Designing a small protein to bind the toxin YhaV

How can a small protein cover a surface where greasy side chains and charged ones sit side by side? That is the problem posed by this site on YhaV, a bacterial toxin. Its helices expose leucine, alanine and phenylalanine, with glutamates nearby and a neighbouring region rich in arginine and lysine. Burying nonpolar surface is generally favorable, but taking water away from a polar group costs energy unless a suitable partner replaces it.

The target sequence is: MSVNQPLVINGWNIFVHPLFLNRFEELLTQVEDLRQKYPQDYKKKNATKRLAAIAKLAFEIIPQDPTRSDYRQGTTLGDDYKHWFRAKFFQQYRLFFRYHQESKIIVFAWVNDDDSKRSYNSNTDAYRVFKKILETGHPPDNVIVTNGCFFKAICHSIRP

The starting binder has 64 residues, forming a long loop that begins with a run of aspartates, followed by three helices: DDDDDDDDDDDDDRFSFNDGLRSILDRLTSQNFVTAVRALRYARRNGASDQDTFNAFLFALFAQ

This is the structural model for those sequences.
């Protein structure tokens, strides 16, 4: 039995990229371990708070209005990537997403972790890491659809 | 690649999380979290798409 329905929040169809889902699952595993090790205290731990913040951003705050100017990163990712947005949490973490207004789609693409915290002068900086991911040409741009590209996936899908 | 064209303040996220974050944190400290992780793992084992896998987690986490 399969459920083939989109997740819809405030009229927005919510999609997740494999890069985001992999990070999300890694974080879930960390929280599982913390729950078993510190059953009375893990709510206060950094990983648990990050998971909660990601969930609140993805399921409540961003779907209220993904077009807010607060999400614009300007040219930090480079001039070719202005259509990528991000939400900030806990000072050093960024949740990257894009949206398409006409199709009412939001795609959550990636979130950094403790190995890629925001730092202006580091090769592990969250924006530099995500920019390098984007420069590989896949997966975010190939799996994120516009109207025409999504329907082309029938015959010409380039599944990253 | 030391471009500092970042237009952000790195502060100011402490106000917005109190109300919604408490609710999510309560779910993460409940049996729903165990059930949601199990649902995600089951979807993975059965070859569900990334989207269906993510949705299975969310549905179980916020059930009831």
């Amino acid at each position: 039995m399969s459920v083939n329905q989109p997740l819809v929040i405030n009229g927005w169809n919510i999609f997740v990229h494999p890069l985001f889902l992999n990070r999300f699952e890694e974080l879930l595993t960390q929280v599982e371990d913390l729950r078993q090790k510190y059953p009375q205290d893990y709510k206060k731990k950094n990983a648990t708070k990050r998971l909660a913040a990601i969930a609140k951003l993805a399921f409540e705050i961003i779907p209220q209005d993904p077009t807010r100017s607060d999400y614009r990163q300007g040219t930090t990712l480079g001039d070719d990537y202005k259509h990528w947005f991000r939400a900030k949490f806990f000072q050093q973490y960024r949740l990257f997403f894009r949206y398409h207004q006409e199709s009412k789609i939001i795609v959550f693409a990636w979130v950094n972790d403790d190995d890629s915290k925001r730092s202006y002068n580091s090769n592990t900086d969250a924006y530099r890491v995500f920019k390098k991911i984007l420069e590989t040409g896949h997966p975010p741009d190939n799996v994120i659809v516009t109207n025409g590209c999504f329907f082309k996936a029938i015959c010409h899908s380039i599944r990253p | 690649d030391d471009d500092d064209d970042d237009d952000d303040d790195d502060d100011d996220d402490r106000f917005s999380f109190n109300d919604g974050l408490r609710s999510i944190l309560d779910r993460l400290t409940s049996q729903n979290f165990v059930t949601a992780v199990r649902a995600l793992r089951y979807a993975r084992r059965n070859g569900a798409s990334d989207q269906d896998t993510f949705n299975a987690f969310l549905f179980a986490l916020f059930a009831q």

All structures and binding effects here are computed, not measured. Each variant is made from the running best, which at first is the starting design.

What does F62V do, near the end of helix 3? The variant is predicted to bind worse and is set aside. Neither side chain keeps a steady contact with the target, so the position itself offers no explanation. Elsewhere, binder D26 loses its salt bridge to target K43 and binder I24 leaves target A55, although binder L21 and F54 gain some packing.

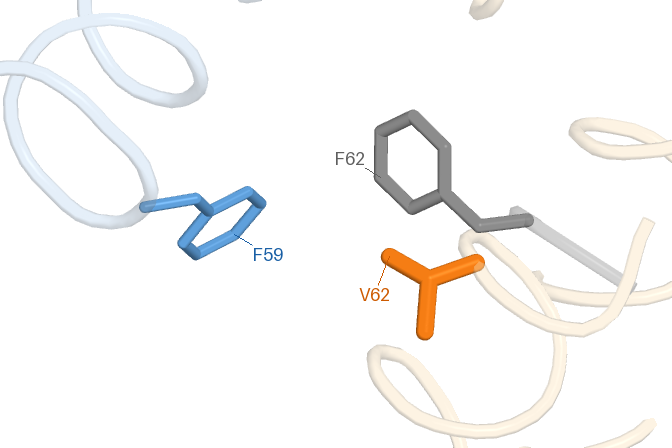
F62V near target F59, with the old side chain in gray, the new one in orange and the target's residues in blue. The close-ups each come from a single predicted structure, whose polar contacts are dashed; some don't hold up in repeat predictions, and the text doesn't count them.

How does F17L+I24V+T29S fare, across the long loop and helix 1? Predicted binding is about the same, so the starting design stays. Binder L17 keeps target A53 and F89 but exchanges K56 and F90 for L57. Binder V24 loses target A55, and binder S29 loses target Y42. New packing by helix 3 may offset these losses, but the individual effects cannot be separated.

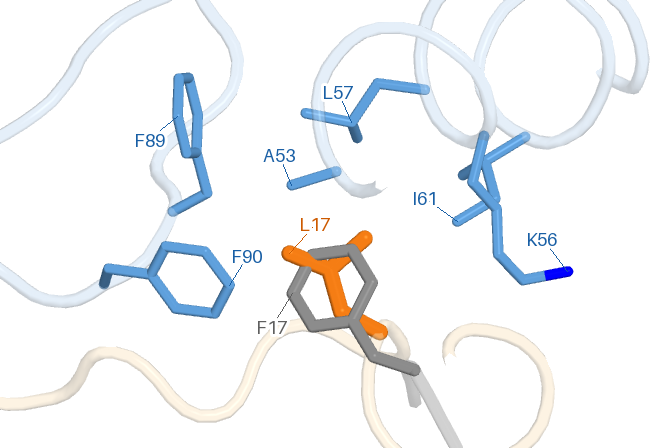
F17L among target A53, K56, L57, I61, F89 and F90.

What about R41W, in helix 2? This one is predicted to bind worse. The arginine makes a salt bridge with target E32 and a hydrogen bond to target T29, whereas the tryptophan variant cannot be placed reliably on the target. Removing a positive partner for the glutamate is a plausible cause.

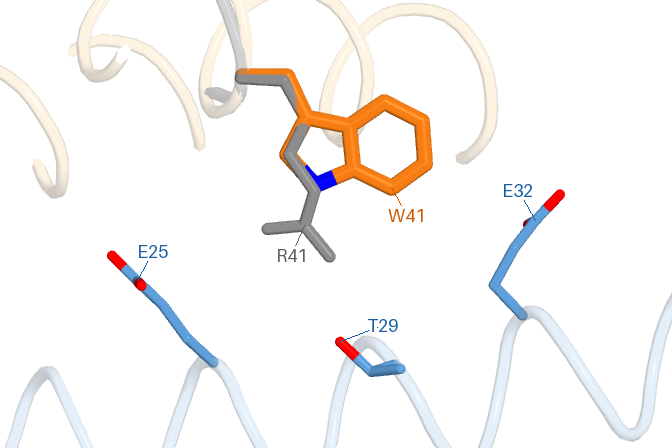
R41W with target E25, T29 and E32.

What happens with D6W+D8F+D50F? Together, these mutations are predicted to make the design bind worse. In the loop, the aspartates only graze the target, and the aromatic rings find no firmer hold. In helix 3, binder F50 keeps target P18 and L21 and adds R159 and P160. Lost negative charge may outweigh that packing, though no single mutation can be blamed.

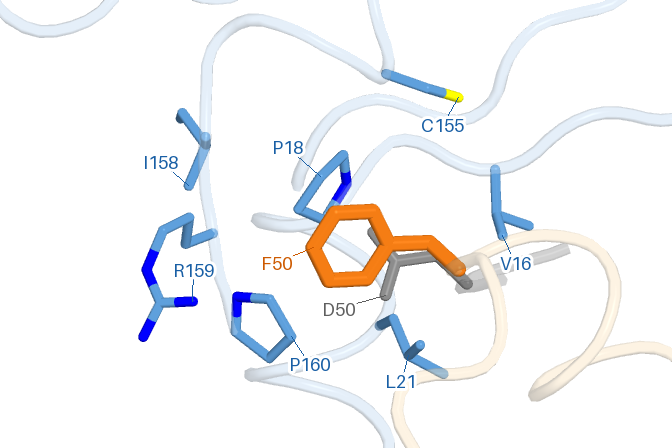
D50F near target P18, L21, R159 and P160.

Does D5L, early in the loop, change anything? It is predicted to bind better and becomes the running best. The aspartate only brushes target T76, and the leucine has no lasting partner, so the contacts do not explain the gain.

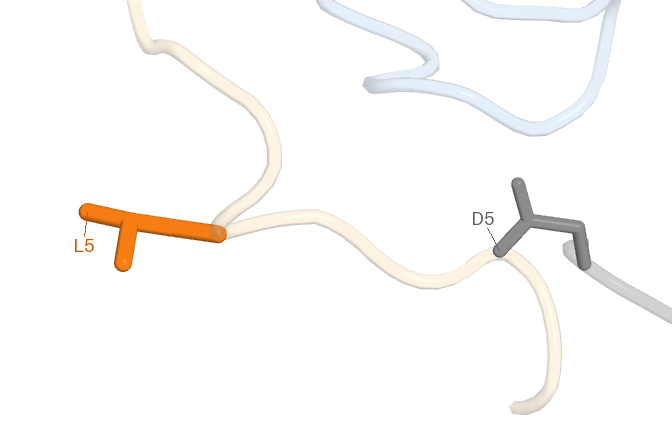
D5L with the old binder laid onto the new pose and no target residue close enough to draw.

What comes of S30W, in the loop between helices 1 and 2? The design is now predicted to bind far worse. The serine has no regular target contact, yet with tryptophan the model finds no trustworthy arrangement of the complex. Perhaps this short connection cannot accommodate a bulky ring without disturbing the helices on either side.

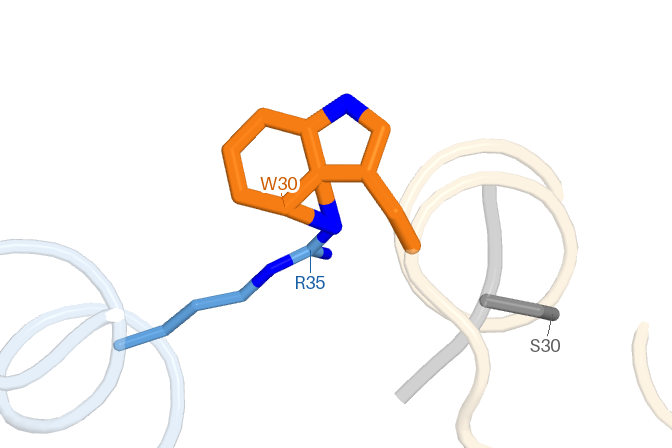
S30W beside target R35.

How does helix 2 respond to F33T? The variant is predicted to bind far worse. The phenylalanine lies against target L28, V31, E32 and R35, a reminder that even charged residues offer carbon chains for packing. The placement of the threonine variant is uncertain, but its small, polar side chain probably cannot cover that patch.

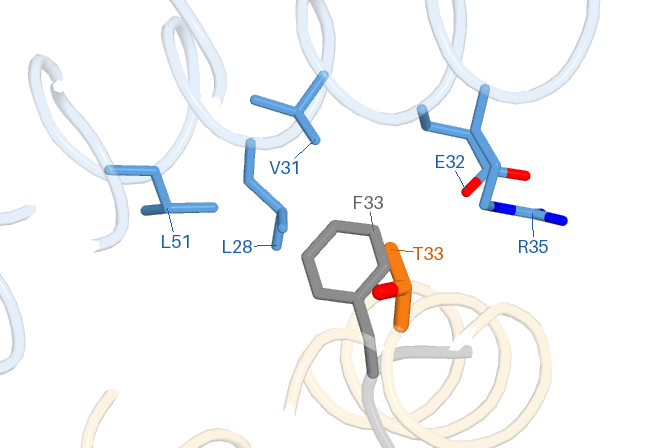
F33T with target L28, V31, E32, R35 and L51.

What is the effect of D6N, in the acidic run? It is predicted to bind worse and is dropped. Asparagine keeps roughly the same shape without the charge, and glancing contacts with target T76 and R86 give way to a similar touch on Q73. Weaker attraction to this basic region could be responsible, although packing also shifts at binder F15 and F17.

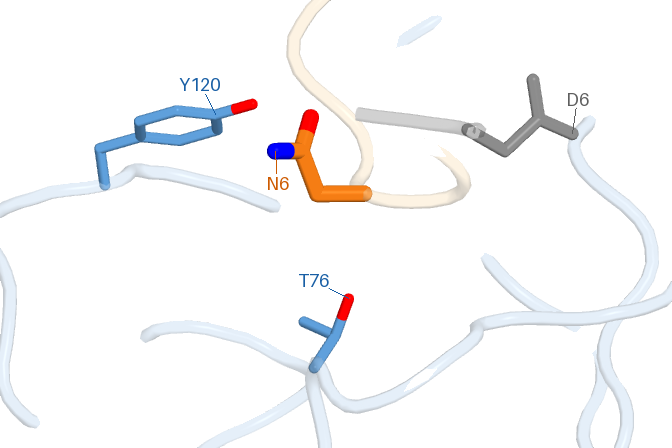
D6N near target T76 and Y120, with the old binder laid onto the new pose.

And Q51T, in helix 3? This variant is predicted to bind far better, and the mutation joins D5L in the running best. Like the glutamine, threonine rests on target F15 and hydrogen bonds to the backbone of target V16, but it gives up the bond to I14. Elsewhere, binder L40, F54 and N55 gain packing with target L28, A58 and L7, respectively, while binder R41 loses target T29 and binder F54 loses target F59. The shorter side chain may let the helix settle more snugly while still satisfying the target's strand.

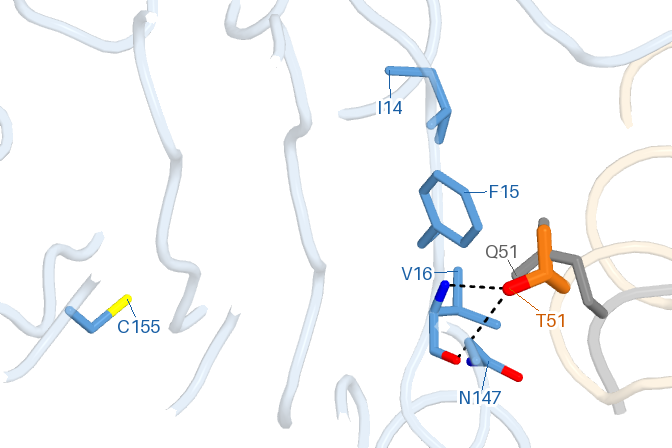
Q51T beside target I14, F15 and V16.

Does the loop mutation D9S matter? Predicted binding is essentially unchanged, and the mutation is not kept. The aspartate just reaches target K88, while the serine lies against target Y120 and forms a backbone hydrogen bond with it. On a probably flexible loop, the new contact may only repay the lost charge.

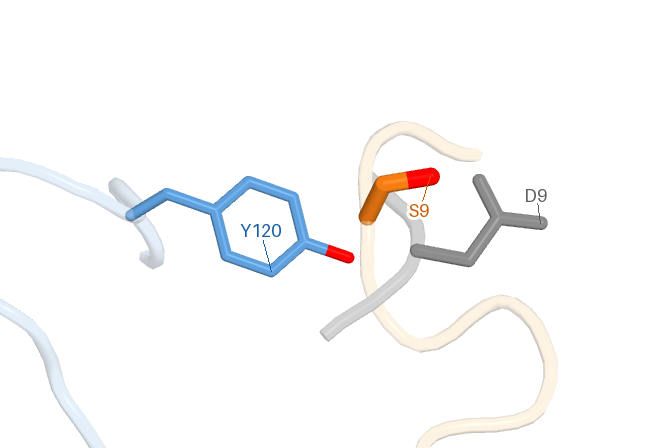
D9S and target Y120, with the old binder laid onto the new pose.

What does F59W do in helix 3? The variant is predicted to bind about as well as the running best, which stays. The phenylalanine has no steady partner, whereas the larger tryptophan reaches target L7. Binder D8 also gains a salt bridge to target R118, and binder F17 loses target K56. Added contacts evidently need not add predicted affinity.

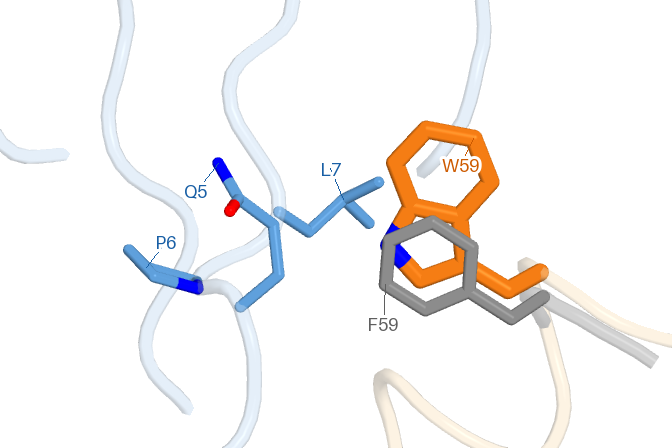
F59W near target Q5, P6 and L7.

How does L40Q, in helix 2, turn out? It is predicted to bind far worse. The leucine sits against target F24, E25 and L28. Glutamine keeps E25 and L28, even hydrogen bonding to the glutamate, but loses F24, and binder R44 and F15 also shed packing. The likely lesson is that a hydrogen bond competing with water is poor compensation for nonpolar burial here.

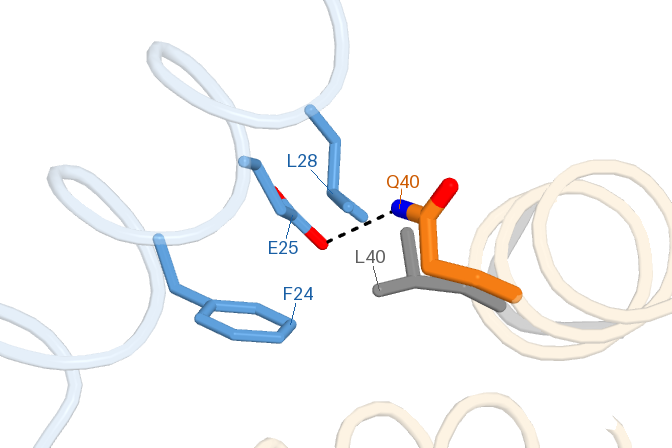
L40Q with target F24, E25 and L28.

What about V37M, a turn earlier on that helix? The prediction is for similar binding, so valine stays. Both side chains contact target L28 and E32, suggesting room for either nonpolar shape. With methionine, binder F33 and L40 lose touch with target L28, while binder D7 gains a salt bridge to target R86.

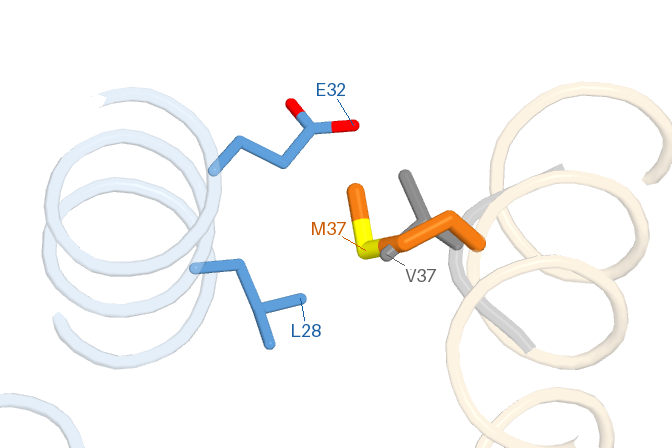
V37M beside target L28 and E32.

What follows from F54H, in helix 3? The resulting design is predicted to bind far worse. The phenylalanine nestles among target V16, F20, L21, F24 and A58, a thoroughly hydrophobic pocket. No dependable structure emerges for the histidine variant's complex, but burying a smaller ring with polar nitrogens there would probably be costly.

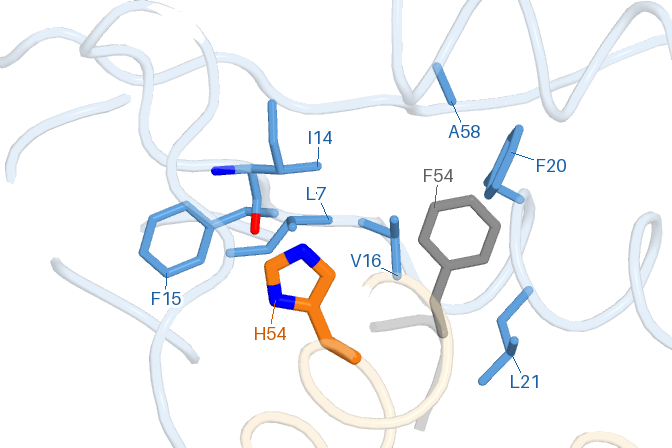
F54H laid onto the earlier design's pose, among target V16, F20, L21 and A58.

How does D8H+T29L+T53Y compare? This combination is predicted to bind far worse, and its position on the target is unresolved. In the running best, binder D8 in the loop forms salt bridges with target R86 and K88 and a hydrogen bond to Y127. Binder T29 in helix 1 meets target Y42 and K43, and binder T53 in helix 3 meets target L21. Lost charge, crowding by larger side chains, or both could be at work.

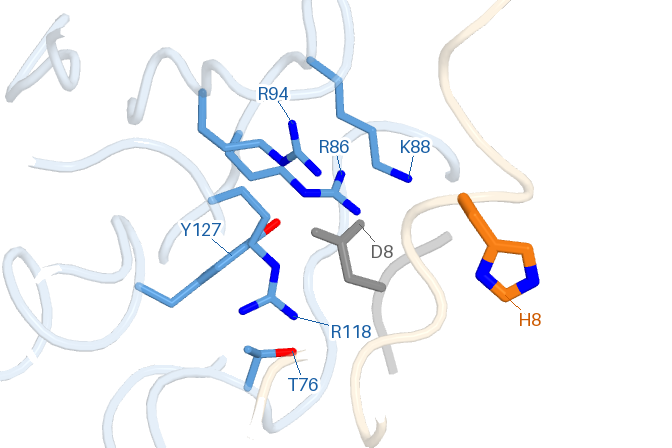
D8H laid onto the earlier design's pose, near target R86, K88, R94, R118 and Y127.

What does D8F+F17T+I24V do to the loop and helix 1? The variant is predicted to bind better, and all three mutations enter the running best. Binder position 8 trades its salt bridges and its hold on target Y127 for packing on target Y120. Binder position 17 lets go of target K56, L57, I61 and F89, while binder V24 keeps target A52 and K56. Meanwhile, binder D12, D13 and F15 gain packing on target D70, K88 and A53, respectively, suggesting that the loop finds a new fit. The credit belongs to the set, especially as D8F and I24V each appeared earlier in combinations that brought no gain.

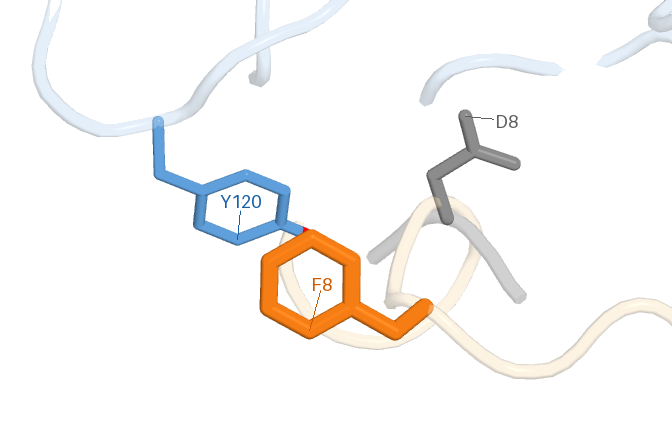
D8F and target Y120, with the old binder laid onto the new pose.

Where does L21Y+F54W+L58G lead? It is predicted to bind worse and is not carried forward. In the loop, binder Y21 keeps target A52 and F90 but loses A53 and K56. In helix 3, binder W54 retains the pocket contacts and adds target F59. Binder G58 merely skims target F59, where leucine covered L7, A55 and F59. Glycine removes packing and tends to destabilize helices, making it a reasonable suspect, but its effect is not isolated.

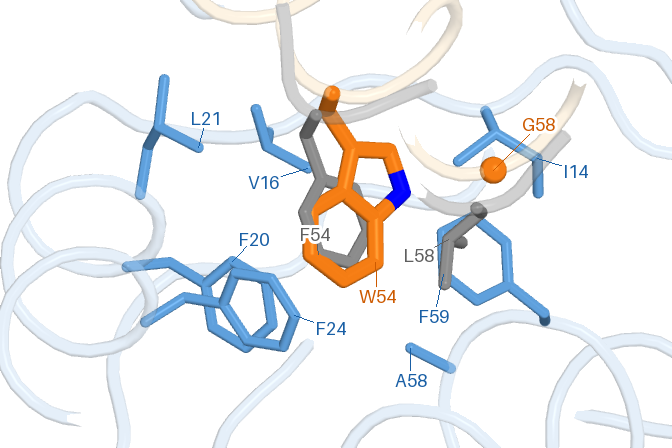
F54W and L58G with target V16, F20, L21, F24, A58 and F59.

What does T51I do in helix 3? With isoleucine, the design is predicted to bind far worse. The new side chain touches target I14 and F15 but lacks threonine's hydroxyl, and the hydrogen bond to the backbone of target V16 disappears. Binder N55 also loses its bond to the backbone of target I14. Taken together, glutamine, threonine and isoleucine suggest that this position favors a side chain that is both compact and able to hydrogen bond.

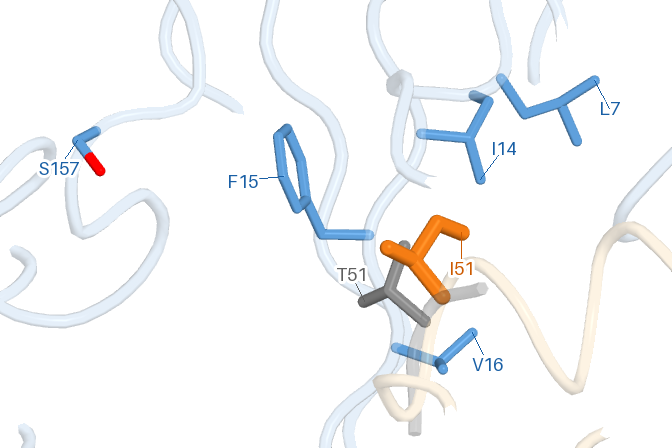
T51I near target L7, I14, F15, V16 and S157.

The best design overall carries D5L+D8F+F17T+I24V+Q51T. It is predicted to bind far better than the start, with a confidently modelled interface.

Its sequence is: DDDDLDDFDDDDDRFSTNDGLRSVLDRLTSQNFVTAVRALRYARRNGASDTDTFNAFLFALFAQ

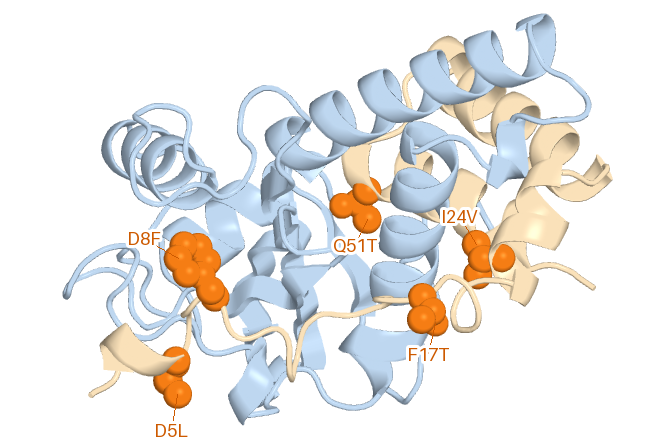
The whole final complex, with the target in pale blue, the binder in pale orange and the side chains that differ from the start as orange spheres.

So what does YhaV want from a binder? The predictions favor well-fitted nonpolar side chains against its helices: an aromatic ring at binder F54 in the pocket around target F20 and F24, another at binder F33 over target L28 and V31, and leucine at binder position 40. Binder L21, V24, L25, L28, F57 and L58 extend this surface, although none was tested alone.

Around that core, the predictions favor specific polar partners, above all a compact threonine at binder position 51 for the backbone of target V16, along with a positive charge at binder position 41 for target E32. They also favor keeping binder D6 acidic, and in the final model it pairs with target R86, K88, R94 and R118. Loop contacts shift between variants, so mutations there are best judged in context. The changes to avoid are polar replacements at binder positions 33, 40 and 54, a purely nonpolar side chain at 51, and a bulky ring at 30 or 41.